Scientist: The target is a colicin D immunity protein domain-containing protein from Snodgrassella, possibly a single domain of it: MLKDNEEITISGENLIDALSIIEFFLISFKNITRYYYDNVYPDIDRVGYEKEIARFIDNKHLIQELARLRAILSENFNDELGIDDMDDIERAMEKIKYWEKPGD

The starting binder is this nanobody: QVQLVESGGGLVQPGGSLRLSCAASGFTFSIRAMTWVRQAPGKGPEWIAVIWFGIAEPRTDSTKGRFTISRDNAKNTLYLQMTSLKPEDTALYYCAKLSFKVKPGKIHYRGPGTQVTVSS

How does it sit on the target?

Colleague: Every structure and outcome here is a computed prediction, not a measurement. Numbering runs sequentially along each chain, without an antibody scheme.

CDR3 makes most of the contacts. Its F100 lies against target R70, S74, I89 and M93, and its K97 pairs with target E90. Binder S99, K101, K106, H108 and Y109 line an acidic target loop containing D79, L81 and D85. In CDR1, T28, I31 and R32 meet target E90, E94 and Y98 between them, while CDR2's F53 rests on target R70.

Scientist: What does the first swap, V102M in CDR3, do?

Colleague: Predicted binding is reduced, so the start remains the running best. Valine has no stable target contact, and the methionine variant has no reliable pose, so contacts don't explain the loss.

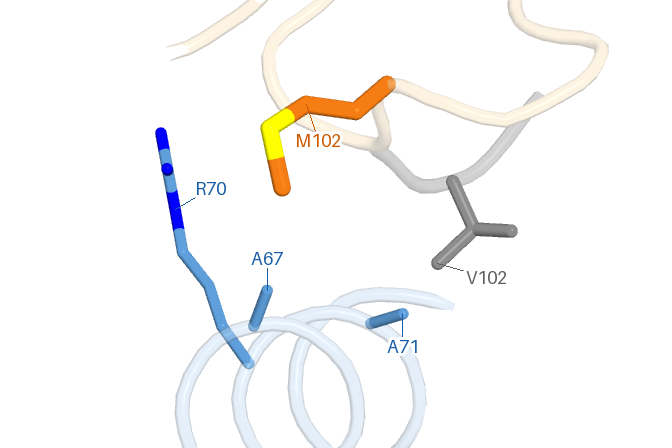
V102M is shown with the old side chain in gray, the new one in orange, and target A67, R70 and A71 in blue. Here and below, any dashes link polar atoms that lie close in one sampled model; only those that persist from model to model count as bonds in the text.

Scientist: What about F53Y, V102L and Y109D together?

Colleague: They are predicted to be harmful and are dropped. Originally F53 touches target R70, V102 has no steady partner, and Y109 lies against target L81 and hydrogen-bonds to D85. The variant can't be placed with confidence. Aspartate might be repelled by target D85, but no single swap can be blamed.

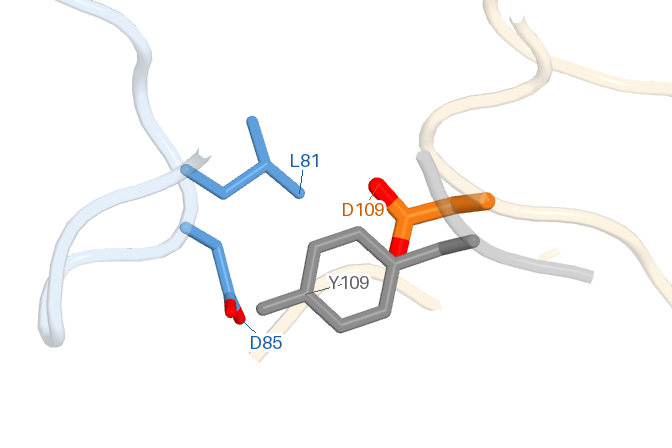
Y109D is shown with target L81 and D85.

Scientist: And F100W, in CDR3?

Colleague: Predicted binding is greatly improved, making this the running best. Tryptophan keeps phenylalanine's packing and its backbone hydrogen bond to target R70. It adds packing against target E90 and a backbone hydrogen bond to D87. The larger ring probably fills the space between the target's helices better, outweighing the loss of binder T28's hydrogen bond to target E94.

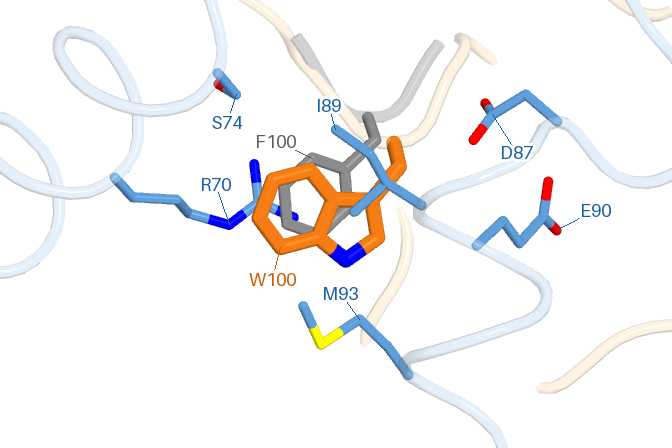
F100W is shown among target R70, S74, D87, I89, E90 and M93.

Scientist: How does K97Y fare, at the start of CDR3?

Colleague: It is predicted to be very damaging, so lysine stays. Lysine forms a salt bridge with target E90, which neutral tyrosine cannot do. Lost charge pairing or added bulk could be responsible, though there is no dependable pose to check.

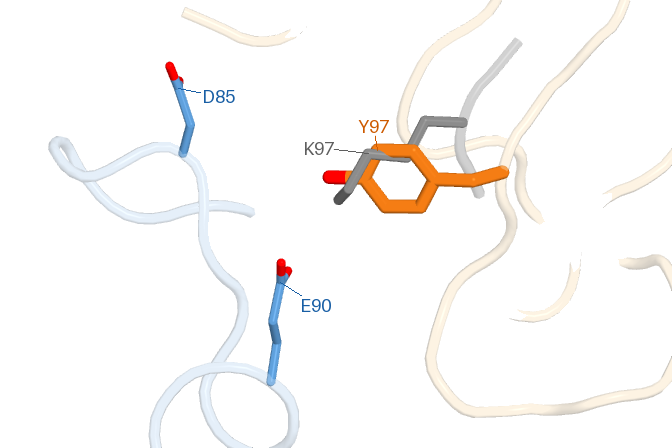
K97Y is shown with target D85 and E90.

Scientist: What happens with S99P, in the same loop?

Colleague: Predicted binding is essentially unchanged, and the running best keeps serine. Proline still touches target D79 but gives up serine's hydrogen bond to it. Meanwhile, binder T28 bonds to target E94 and binder K106 pairs with D79. Either serine's bond matters little or these contacts compensate.

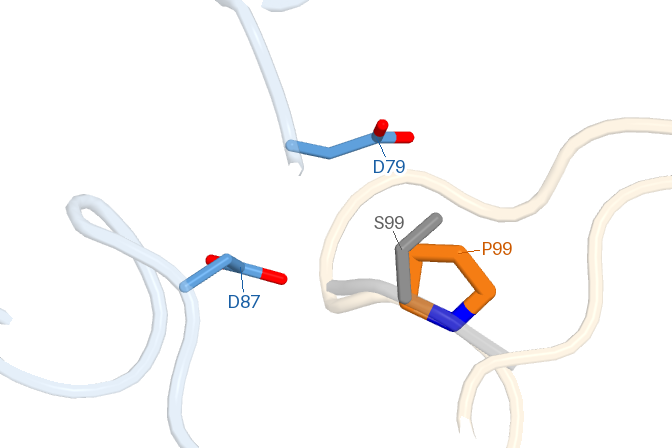
S99P is shown beside target D79 and D87.

Scientist: Suppose S99P comes with R32I and K103T?

Colleague: That variant is predicted to bind more tightly, and all three swaps enter the running best. In CDR1, I32 loses arginine's salt bridges to target E90 and E94 but still rests on E90. Neighbouring I31 gains packing against target M93 and E94, and binder T28 bonds to E94. In CDR3, P99 again touches target D79 without serine's bond, while T103 trades lysine's contact with target A71 for a hydrogen bond to D79. Since proline alone is neutral, the gain presumably involves one or both companions.

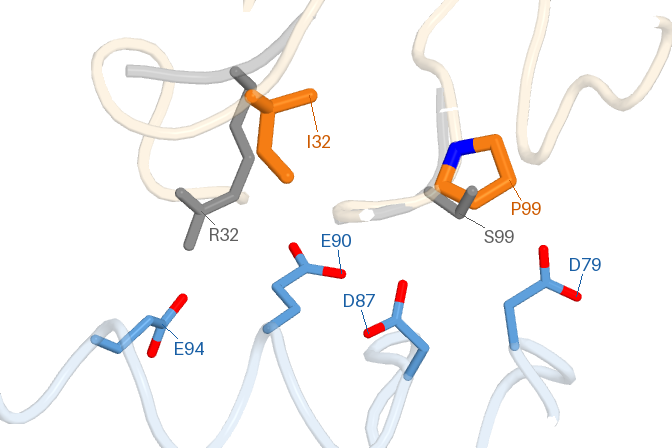
S99P and R32I are shown with target D79, D87, E90 and E94.

Scientist: What does H108I do in CDR3?

Colleague: Predicted binding is sharply reduced, so histidine stays. It hydrogen-bonds to the backbone of target D79 and lies against L81 and D87, whereas isoleucine keeps only L81. Binder T103 also loses its bond to D79, and I31 its new packing, though other contacts form. This spot seems to need a side chain that can both pack and hydrogen-bond.

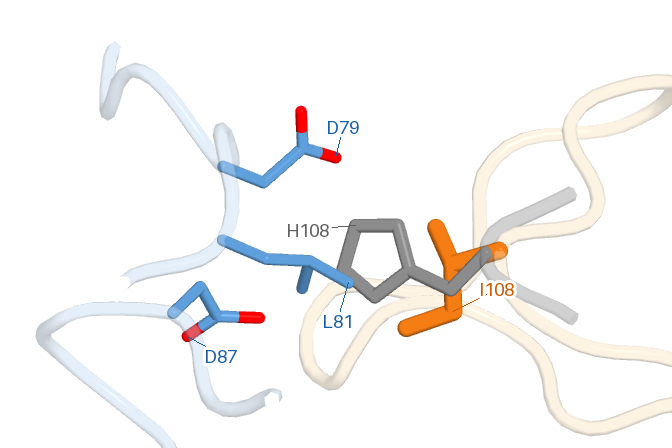
H108I is shown with target D79, L81 and D87.

Scientist: And F53M, over in CDR2?

Colleague: It is predicted to be tolerated, without a gain, so it isn't carried forward. Phenylalanine leans on target R70, while methionine finds no lasting partner. That contact apparently contributes little.

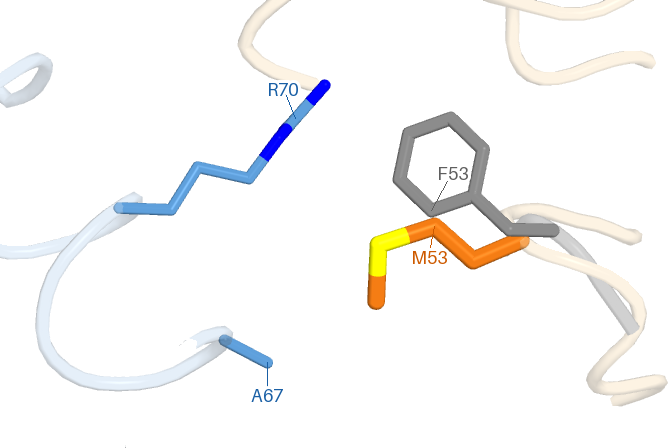
F53M is shown near target A67 and R70.

Scientist: How about K106R, back in CDR3?

Colleague: Predicted binding stays about level, and lysine remains. Lysine forms salt bridges with target D79 and E80. Arginine keeps the packing and bridge at D79 only, and binder T103's bond to D79 disappears. Either positive side chain seems to suit this acidic loop.

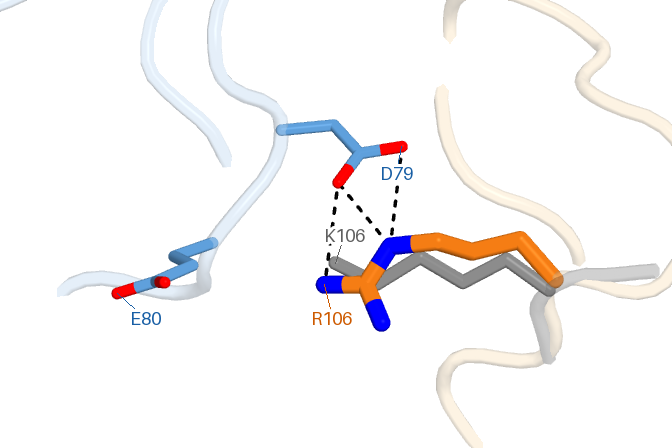
K106R is shown with target D79 and E80.

Scientist: What comes of a round combining K101H, H108A and Y109F?

Colleague: It is predicted to be very harmful, and none is kept. In the running best, K101 bonds to the target backbone at E75 and F77, H108 to that of D79, and Y109 to target D85. Histidine has less reach than lysine, alanine has no polar side chain, and phenylalanine lacks tyrosine's hydroxyl. Lost hydrogen bonds are a plausible cause, but the pose is uncertain and the effects can't be separated.

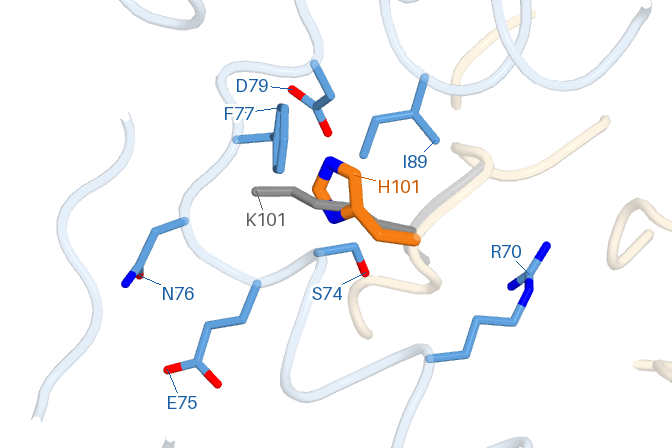
K101H is shown with target residues including S74, E75, F77 and D79.

Scientist: What if W100F puts phenylalanine back?

Colleague: The design is predicted to bind more weakly, so tryptophan stays. Phenylalanine holds both backbone hydrogen bonds and most of the packing, but no longer reaches target S74. Contacts also shift elsewhere, with binder I31 leaving target E94 and bonding to R70. The result again suggests that the larger ring fits better.

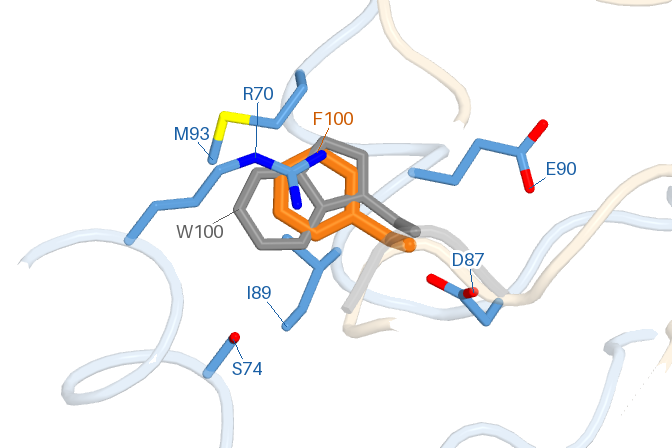
W100F is shown among target R70, S74, D87, I89, E90 and M93.

Scientist: And P99Y?

Colleague: Predicted binding is greatly reduced, and proline is retained. Proline sits compactly against target D79. Tyrosine gives no trustworthy pose, but it may be too bulky to fit beside the target loop.

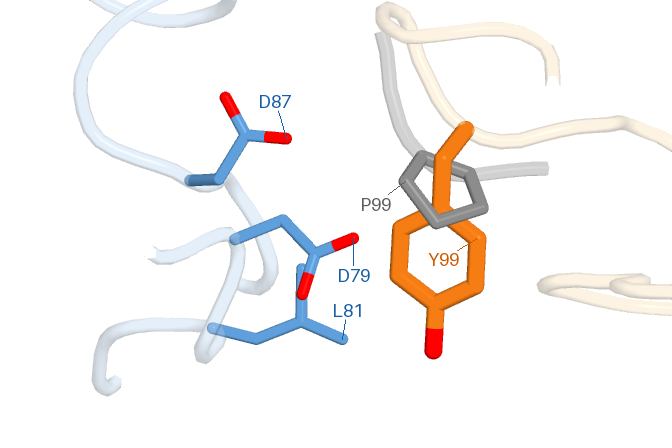
P99Y is shown with target D79, L81 and D87.

Scientist: What does S30Q do in CDR1?

Colleague: It is predicted to be advantageous and joins the running best. Serine has no consistent contact, and the longer glutamine only grazes target Y98. Binder I31 gains a backbone hydrogen bond to target R70, while binder T28 and K106 lose their links to target E94 and E80, respectively. CDR1 may settle differently, but the contacts don't clearly explain the gain.

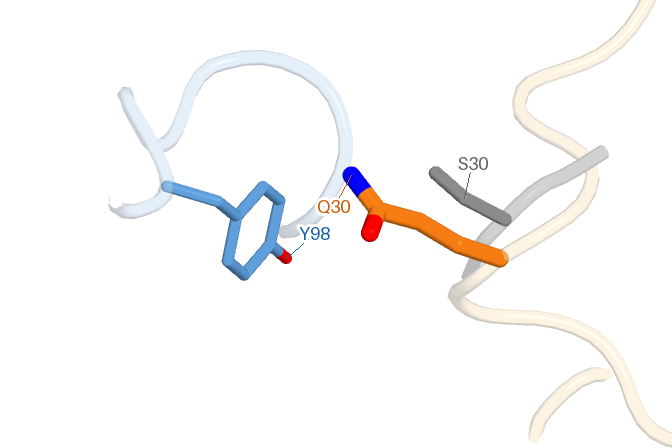
S30Q is shown beside target Y98.

Scientist: How do K97L, W100Y and Y109P fare together?

Colleague: The set is predicted to be severely damaging and is discarded. Leucine removes the charge that pairs with target E90, tyrosine offers a smaller ring to the patch around target I89 and M93, and proline removes the side chain that meets target L81 and D85. With no reliable placement, any of these could contribute.

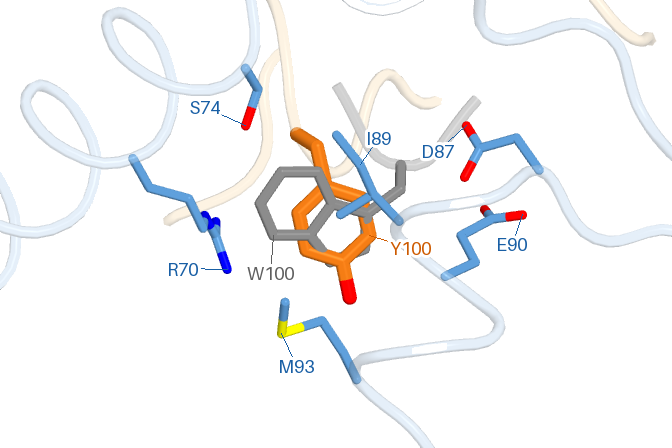
W100Y is shown among target R70, S74, D87, I89, E90 and M93.

Scientist: What about P99N?

Colleague: This variant is predicted to bind far more weakly, so proline stays. Asparagine replaces packing on target D79 with a hydrogen bond. Despite some new contacts elsewhere, binder W100 loses its backbone bond to target D87, Y109 comes off target L81, and I31 leaves target M93. Serine also bonds to D79 and matches proline, so compactness probably matters more here than hydrogen bonding.

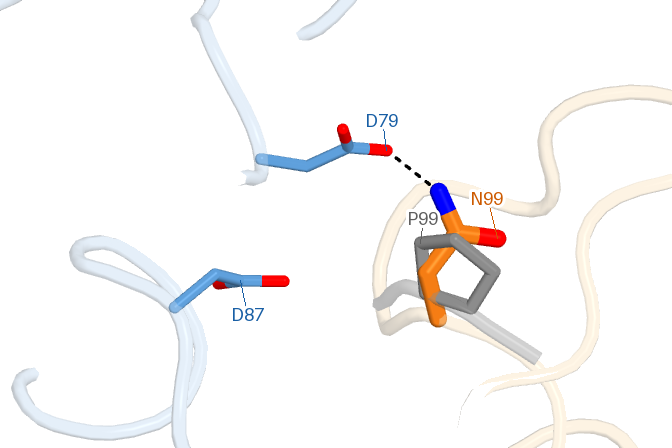
P99N is shown with target D79 and D87.

Scientist: And W100D?

Colleague: It is predicted to be harmful and isn't kept. Aspartate forms a salt bridge with target R70 and touches S74, but loses both backbone bonds and the packing on target R70, I89, E90 and M93. A charge pair apparently can't replace a broad ring on this partly hydrophobic patch.

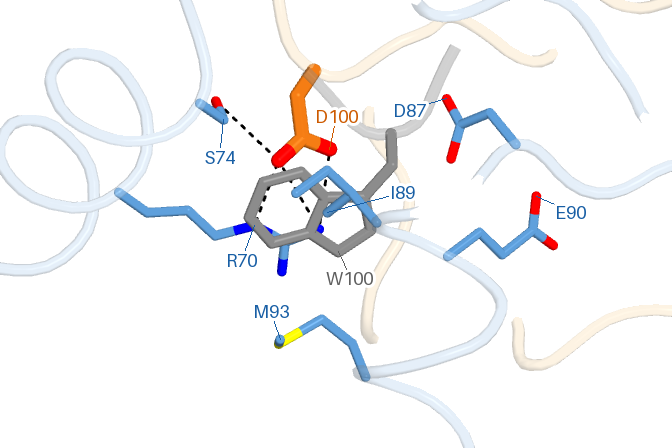
W100D is shown among target R70, S74, D87, I89, E90 and M93.

Scientist: Which design ranks best overall?

Colleague: It carries S30Q, R32I, S99P, F100W and K103T, has a confidently modelled interface, and is predicted to bind far more tightly than the start: QVQLVESGGGLVQPGGSLRLSCAASGFTFQIIAMTWVRQAPGKGPEWIAVIWFGIAEPRTDSTKGRFTISRDNAKNTLYLQMTSLKPEDTALYYCAKLPWKVTPGKIHYRGPGTQVTVSS

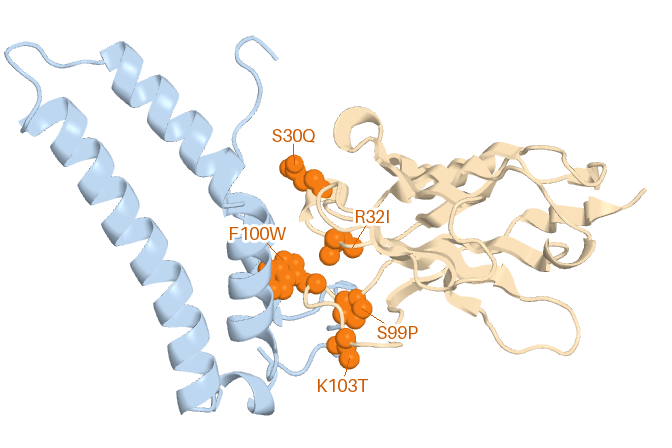
The final complex is shown with the target in pale blue, the binder in pale orange, and side chains that differ from the start as orange spheres.

Scientist: So what does this target want from a binder?

Colleague: The predictions favor a CDR3 that sets a large aromatic, W100, against the target's helices and answers the surrounding acids with positive or hydrogen-bonding groups. That means K97 for target E90, H108 for the backbone of target D79, and lysine or arginine at 106. Binder position 99 suits compact proline or serine. Binder K101 and Y109 look worth keeping, and I32 and T103 worth including, though their evidence comes only from combined swaps. Glutamine is favored at 30, and 53 accepts phenylalanine or methionine.

The predictions argue against shrinking W100, putting tyrosine at 97, placing tyrosine or asparagine at 99, using methionine at 102, or trading H108's polar ring for a purely hydrophobic side chain.